Target, an Asp23/Gls24 family envelope stress response protein from Microbacterium (possibly a single domain of it): MSTPLTSTGLSPIVRGVAGVTDAYSPRPALTQVADMATAALRGAAVPPPEVVVETAGDVVSVSTRIAVDRAASAADVARGVADALLDQLPDGATVSVDVGRIS

Starting binder, a nanobody (VHH) of 120 residues: EVQLAESGGGLVEPGGSLRLSCAASGRTYSIESMGWGRQAPGKQRELVATISSDGSAKYVDSVKGRFTISRDNAKNTVYLQMNSLKPEDTAVYYCNARLPLRPNIYRKSWGQGTQVTVSS

The predicted pose of the binder on its target:
């Protein structure tokens, strides 16, 4: 019943929000290329994380990038994603939701 | 910078009703939505109901038709009317408020909680 505070545990929550058509890594493109190259050298297929969880001291920060249905309000969908993620996170956590695509 | 005060919890028999209140104080002009979550013993906190500043409400499926969230904008207060209560509704109920920190960056403030116990 617990949701792990990891990309794998949080990604289904993001994708389950009404109006989200896709989720993809909030990380810079260069970082994603480096991670994929490292995985390929080891023979592993490790996709870039769609949800990044960072902890600095006691502060948990979660970020994601989403694609939004063209019939939906991007702002409302982004707020819905933020609500869904914040509900899983400890008090004082922050959530960043970037809308990278409307499709 | 936003403080939330819950009240109205208590002990009630199955089928009974309770009305929870949550008053917000501090920098209330920045609140985008308010709502309620609950945490039963041994379980993770779950969303119960949310209401945005325009009065739009959303509910988790397990409470639809039984619980109603409403708000009094003049008092910065939200209410949760809980009808047809069941033992599985037993939990600490926490008020929350979602605040934007910057564009696309959000945080929730949570209250201290009020206990609701449904027992025969």
């Amino acid at each position: 019943m617990s949701t792990p505070l990891t990309s794998t545990g949080l990604s289904p929550i993001v994708r389950g929000v009404a109006g989200v058509t896709d989720a993809y890594s909030p990380r810079p493109a260069l970082t994603q290329v480096a991670d994929m190259a490292t995985a390929a050298l080891r023979g592993a297929a490790v996709p870039p994380p769609e949800v990044v969880v960072e902890t600095a001291g006691d502060v948990v920060s979660v970020s994601t990038r989403i694609a939004v249905d063209r019939a939906a309000s991007a702002a409302d969908v982004a707020r819905g994603v933020a609500d869904a993620l914040l509900d899983q996170l400890p008090d004082g956590a922050t959530v960043s939701v970037d809308v990278g695509r409307i499709s | 910078e936003v403080q939330l005060a819950e009240s109205g919890g208590g002990l009630v028999e199955p089928g009974g009703s309770l009305r929870l209140s949550c008053a917000a104080s501090g920098r209330t002009y920045s609140i985008e939505s308010m709502g309620w979550g609950r945490q039963a013993p041994g379980k993770q906190r779950e969303l119960v109901a949310t209401i945005s500043s325009d009065g739009s409400a959303k509910y988790v499926d397990s409470v639809k038709g039984r619980f109603t969230i409403s708000r009094d904008n003049a008092k910065n207060t939200v209410y949760l009317q809980m009808n047809s209560l069941k033992p599985e509704d037993t939990a600490v109920y926490y008020c929350n408020a979602r605040l934007p920190l910057r564009p696309n960056i959000y945080r929730k403030s949570w209250g201290q909680g009020t206990q609701v116990t449904v027992s025969s």

The site comprised a helical stretch of the target (D76, R79, A82, D83, L86, D87), a loop (D91, G92, A93) and a strand running from T94 to D98. Residues are numbered sequentially along each chain, with no antibody numbering scheme. Every structure and binding outcome here was computed, and none came from an assay.

In the starting model, the binder's CDR3 lay along the target strand and reached across to the helix, while E32 of CDR1 formed a salt bridge with target R79. Binder framework residues Q44, L47 and W110 touched target S2, D87 and D91, respectively. Each round tested a change against the incumbent, the best design up to that point.

Round 1, R98H, left predicted affinity about where it was. The binder's R98, in CDR3, had formed a salt bridge with target D83 but had also pressed against R79, another positive charge. Histidine hydrogen-bonded to D83 and packed against it and L86. Elsewhere, binder R107 picked up target T94, while K108 came off D83 and L86 and Q44 came off S2. The gains and losses may have cancelled, and the starting design remained the incumbent.

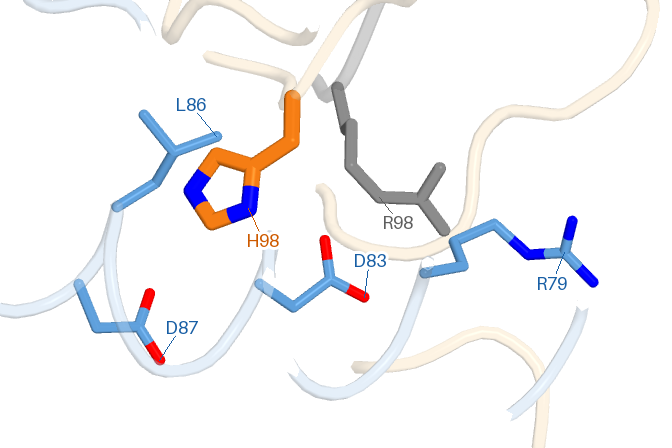
R98H, with the old side chain in gray, the new one in orange and target R79, D83, L86 and D87 in blue. Each close-up shows one of several predicted models, with close polar atoms joined by dashes; only those that persist from model to model count as bonds in the text.

In round 2, L101Q weakened predicted binding. This CDR3 leucine had rested on T94 of the target strand, and the model could not place the glutamine variant with confidence. Threonine offers a methyl group for a hydrocarbon side chain to cover, so a polar amide was probably a poorer partner. L101 stayed.

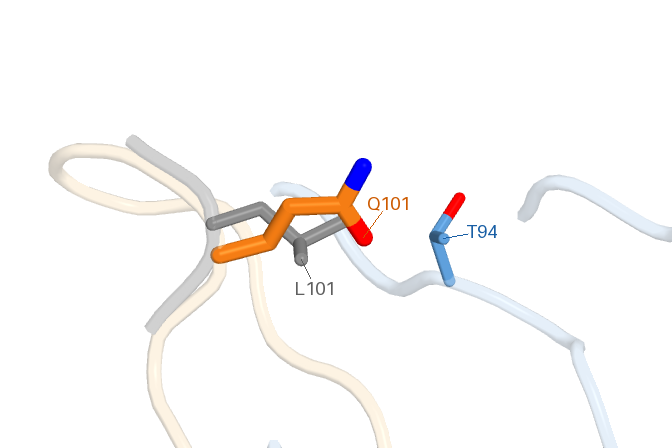
L101Q beside target T94.

Round 3 tried K108R, which scored below the incumbent. The binder's K108, in CDR3, had lain against D83 and L86 on the target helix. The variant had no reliable pose from which to read new contacts. Since arginine keeps the positive charge, the loss suggested that shape also mattered, with a broad guanidinium group perhaps fitting less well than lysine's compact tip.

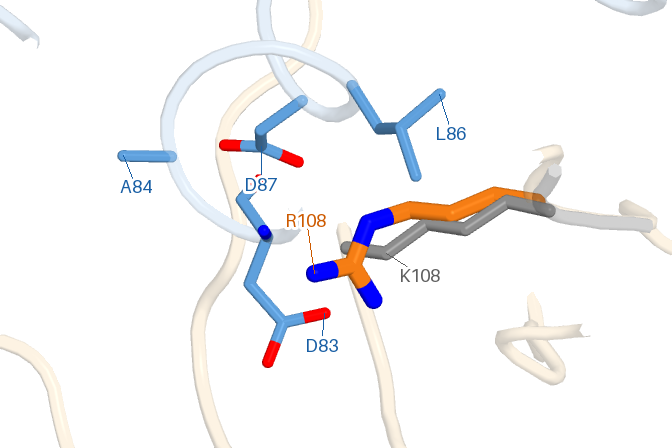
K108R laid onto the earlier design's pose, with target D83, A84, L86 and D87.

With K108W in round 4, predicted affinity fell, and the binding geometry was uncertain. Tryptophan could in principle cover target L86, but it is bulky and rigid and offers no charge to the aspartates on either side of that leucine. More hydrophobic surface did not appear to make up for the lysine.

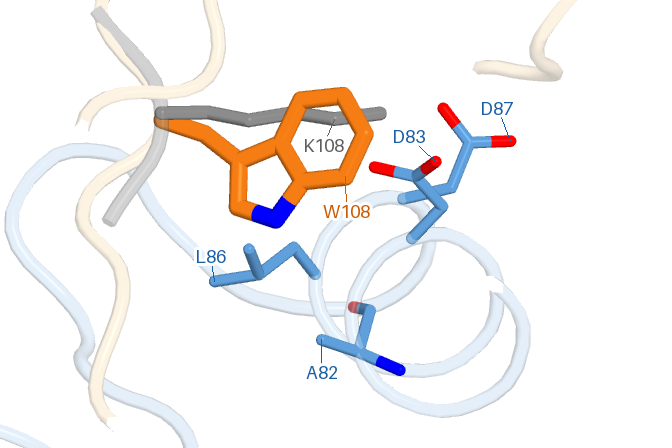
K108W superposed on the earlier design's pose, near target A82, D83, L86 and D87.

Round 5's K108H was less likely to bind, by the model, and no trustworthy complex emerged. Histidine is shorter than lysine and mostly neutral at physiological pH, so it would probably reproduce neither the flexible chain along target D83 and L86 nor the charge. The incumbent kept K108.

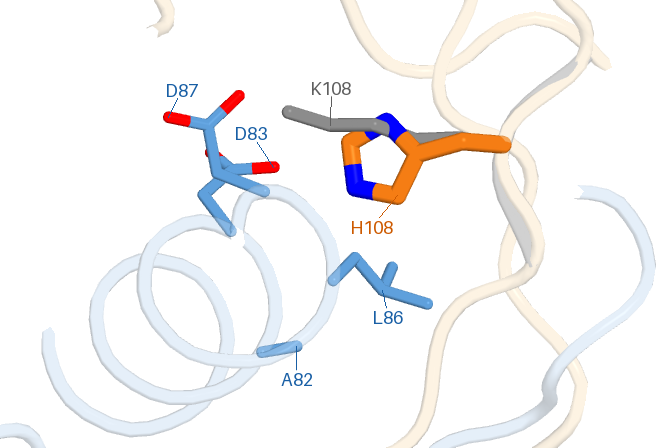
K108H placed on the earlier design's pose, alongside target A82, D83, L86 and D87.

In round 6, N104F lowered predicted affinity. The binder's N104, in CDR3, had made a backbone-to-backbone hydrogen bond with target V97. Phenylalanine has the same main-chain groups, yet the variant's placement was unresolved, so the contacts did not explain the loss. One possibility is that asparagine, which readily adopts turn conformations, helped shape the loop for pairing.

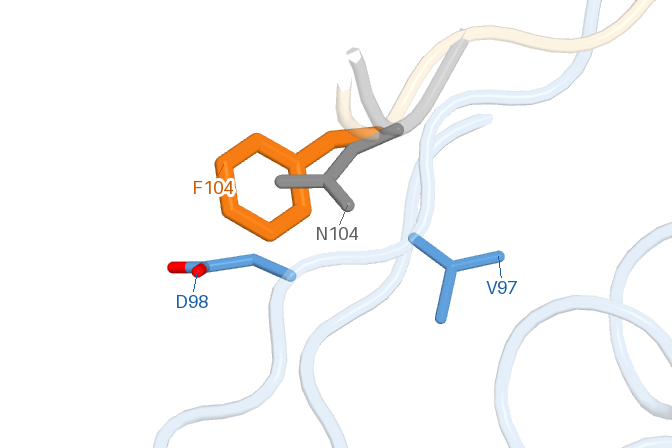
N104F next to target V97 and D98.

Predicted binding was weaker for N104D in round 7, also without a dependable pose. Aspartate is almost the same size as asparagine, but it would put a negative charge near target D98, on an already acidic surface. Repulsion was a plausible cause, though it could not account for the phenylalanine result. The neutral amide was retained.

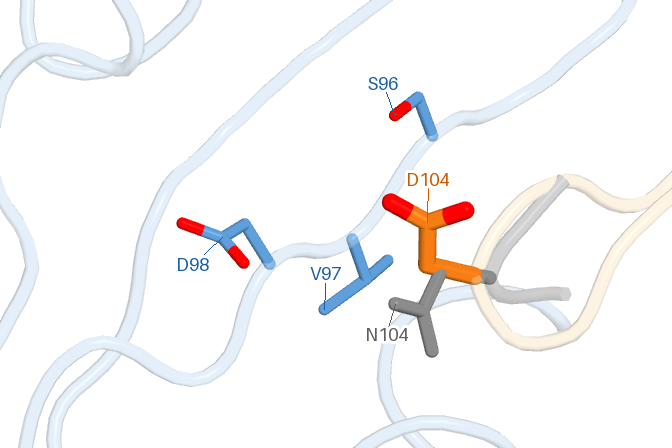
N104D with target S96, V97 and D98.

Round 8 tested R98N, and predicted affinity rose. Asparagine replaced the salt bridge to target D83 with a hydrogen bond, packed on L86, and removed the positive charge that had sat beside R79. Binder R107 gained contact with T94. Meanwhile binder E32 lost its salt bridge to R79, K108 its packing on D83, and Q44 its contact with S2.

A neutral hydrogen-bond donor seemed to suit a spot flanked by opposite charges. Histidine had made similar contacts without a gain, however, so relief of repulsion was unlikely to be the whole reason, and asparagine's smaller size may have helped. The R98N design became the incumbent.

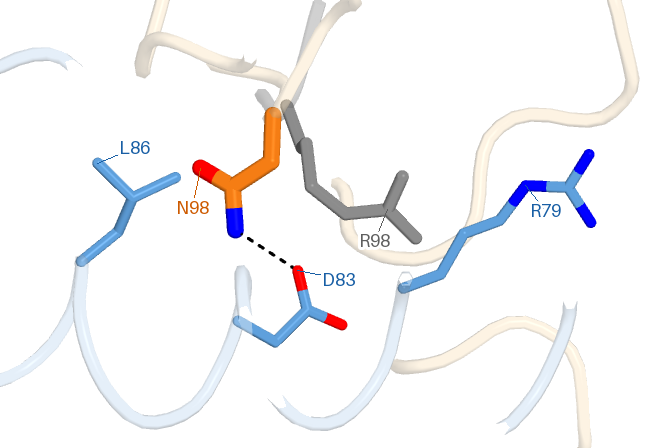
R98N among target R79, D83 and L86.

Round 9 applied N104D to this new background, where it scored below the incumbent. The backbone bond from binder N104 to target V97 could not be confirmed in the variant, whose pose was uncertain. Having lost with either residue at position 98, aspartate looked unsuited to this end of the strand, perhaps because of target D98. The change was dropped.

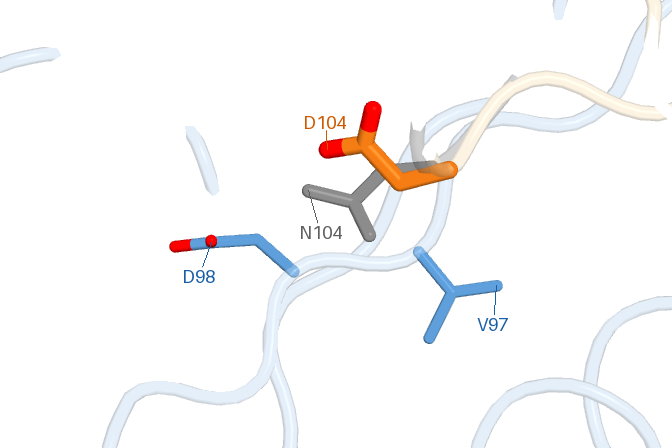
N104D near target V97 and D98.

In round 10, N98I made predicted binding far weaker. The binder's N98 had both hydrogen-bonded to target D83 and touched L86, and the isoleucine variant could not be positioned reliably. Isoleucine might suit the leucine, but its branched hydrocarbon would leave the carboxylate without a partner. Arginine, histidine and asparagine had all offered D83 a polar interaction, which appeared to be a basic requirement here. N98 was kept.

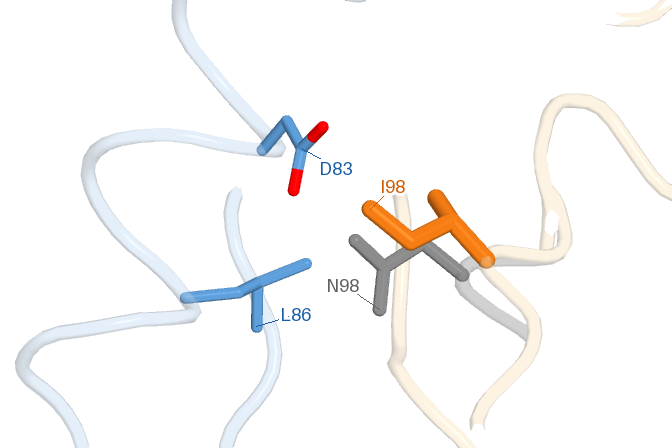
N98I facing target D83 and L86.

Y106P, in round 11, sent predicted affinity down sharply. The binder's Y106 had tied the two parts of the site together, its side chain packing on R79 and A82 of the helix while its backbone hydrogen-bonded to V95 of the strand. The model settled on no clear arrangement for the variant. Proline removes the aromatic ring, lacks a backbone NH and disrupts strand geometry, so it probably harmed both roles, and this change could not separate them. The tyrosine stayed.

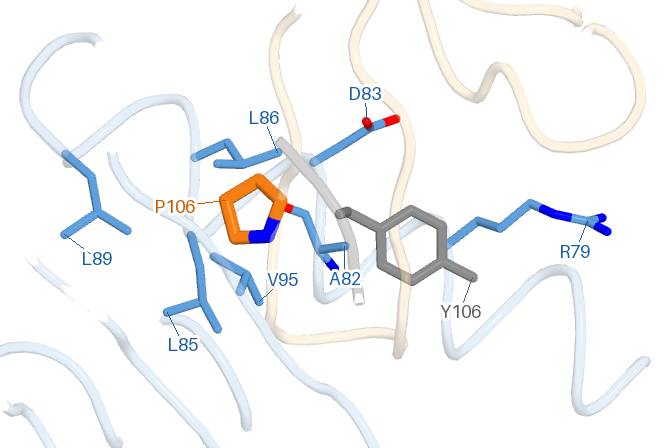
Y106P laid onto the earlier design's pose, with target R79, A82, D83, L85, L86, L89 and V95.

Round 12 introduced R107E, which the model rated less likely to bind. The binder's R107, in CDR3, had packed on target T94, and the variant's contacts were too uncertain to read. Glutamate shortens the side chain and reverses its charge, which could cost both packing and general attraction to a site rich in aspartates. It was not carried forward.

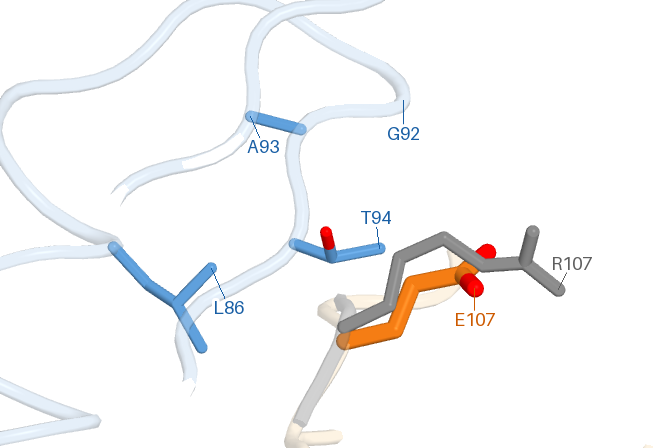
R107E beside target L86, G92, A93 and T94.

In round 13, R107Y scored far below the incumbent and gave no convincing binding mode. Tyrosine did worse than glutamate relative to the same incumbent despite carrying no negative charge, so charge alone was an unlikely explanation for this position. A long, flexible side chain may lie over target T94 and the adjoining loop more easily than a rigid ring. R107 remained.

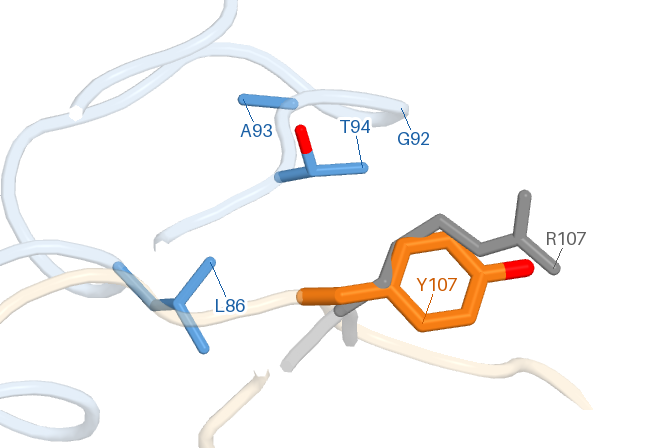
R107Y superposed on the earlier design's pose, with target L86, G92, A93 and T94.

The change in round 14 was S30Q, and predicted affinity fell steeply. The binder's S30, in CDR1, had only grazed target R79, and the variant yielded no usable pose. So light a contact did not explain so large a loss. The longer side chain may have disturbed the conformation of CDR1, and the serine was left in place.

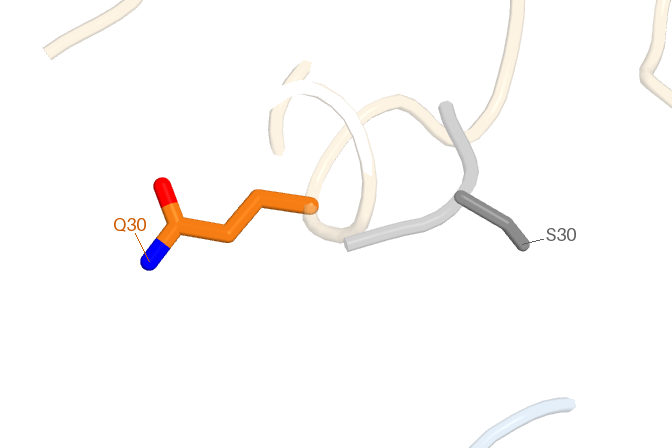
S30Q placed on the earlier design's pose, with no target residue close enough to be drawn.

Round 15 tested E32H, and predicted binding was far stronger. In the incumbent, this CDR1 glutamate no longer had its salt bridge to target R79 and sat close to the like charge of D83. Histidine packed against R79 and hydrogen-bonded to D83. Other binder contacts appeared with it: L47 on D87, K108 on L86, and a hydrogen bond between N98 and R79 involving the backbone.

Replacing an acid with a largely neutral donor probably turned a repulsion into an attraction and let the binder settle against the helix. The change was tested only with N98 present, so its value beside the original arginine was unknown. E32H/R98N became the incumbent.

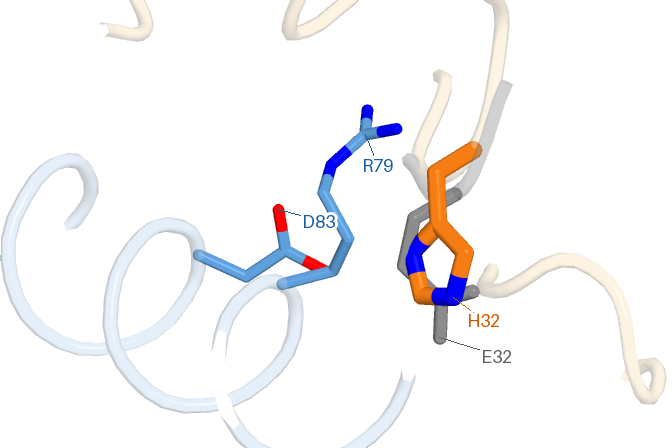
E32H with target R79 and D83.

With K108A in round 16, the design was far less likely to bind, by the model. In this incumbent, the binder's K108 packed on target L86 and formed a salt bridge with D87. Alanine is too short for either, and the variant's position on the target was indeterminate. Together with the arginine, tryptophan and histidine results, this suggested that the position needed lysine's combination of reach, slimness and charge. K108 was retained.

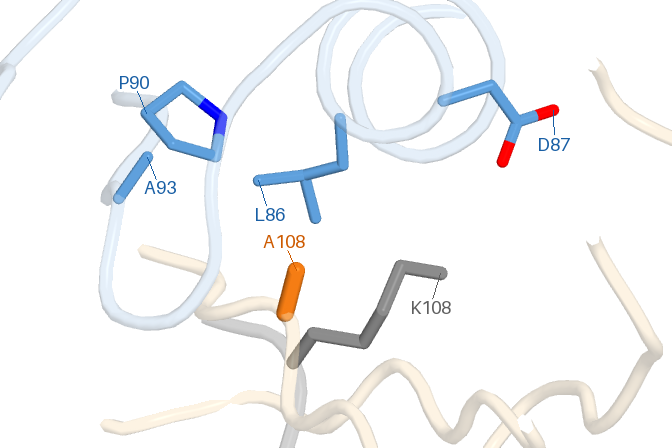
K108A near target L86, D87, P90 and A93.

In round 17, I105T raised predicted affinity. The binder's I105, in CDR3, had been only brushing T94, V95 and S96 of the target strand. Threonine made a hydrogen bond to S96. It keeps isoleucine's β-branching, which favors an extended backbone, so it probably preserved the strand pairing while giving the serine a polar partner. The change was carried forward.

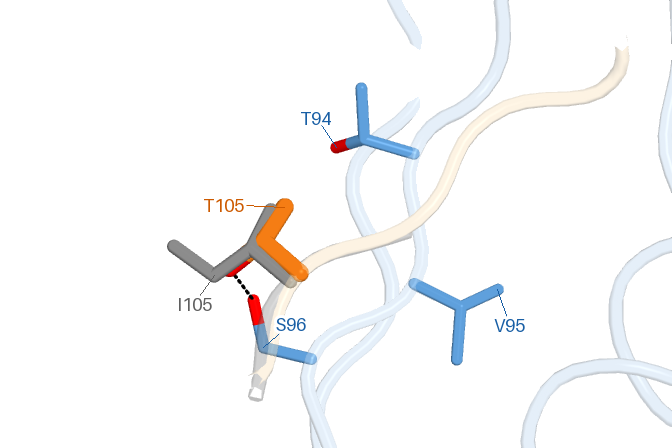
I105T along target T94, V95 and S96.

The best design overall was E32H/R98N/I105T, which scored far above the start and had a confidently modelled interface.

Final sequence: EVQLAESGGGLVEPGGSLRLSCAASGRTYSIHSMGWGRQAPGKQRELVATISSDGSAKYVDSVKGRFTISRDNAKNTVYLQMNSLKPEDTAVYYCNANLPLRPNTYRKSWGQGTQVTVSS

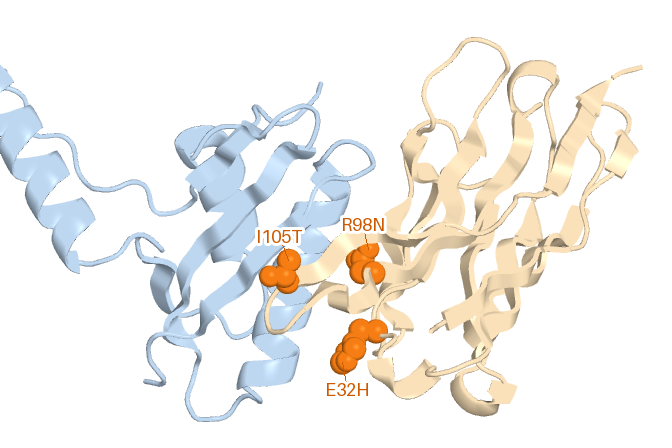
The whole final complex, with the target in pale blue, the binder in pale orange and the side chains that differ from the start as orange spheres.

In the final model, binder H32 still packed on target R79, although its hydrogen bond to D83 was no longer seen. Binder S33 rested on D83, S30 was linked to R79 by a hydrogen bond involving the backbone, and R107 covered both G92 and T94. In the framework, R45 formed a salt bridge with target D91 and L47 lay against D87.

The predictions favored a binder that pairs its CDR3 backbone with the target strand while covering the neighboring helix. Along the strand, that meant N104 and Y106 bonding to the backbones of V97 and V95, a threonine at 105 for S96, and leucine at 101 with arginine at 107 over T94. On the helix, it meant the Y106 side chain against R79 and A82, and a lysine at 108 that crosses L86 to reach D87. Around the opposite charges of R79 and D83, the model preferred largely neutral polar residues, asparagine at 98 and histidine at 32, with a small serine kept at 30.

The predictions disfavored acids at binder positions 104 and 107, and at 32 once N98 was present, as well as a hydrophobic residue facing D83 from 98 and proline in the paired segment. They also went against glutamine at 30 or 101, the aromatic rings tried at 104, 107 and 108, and every tested replacement for K108, even arginine.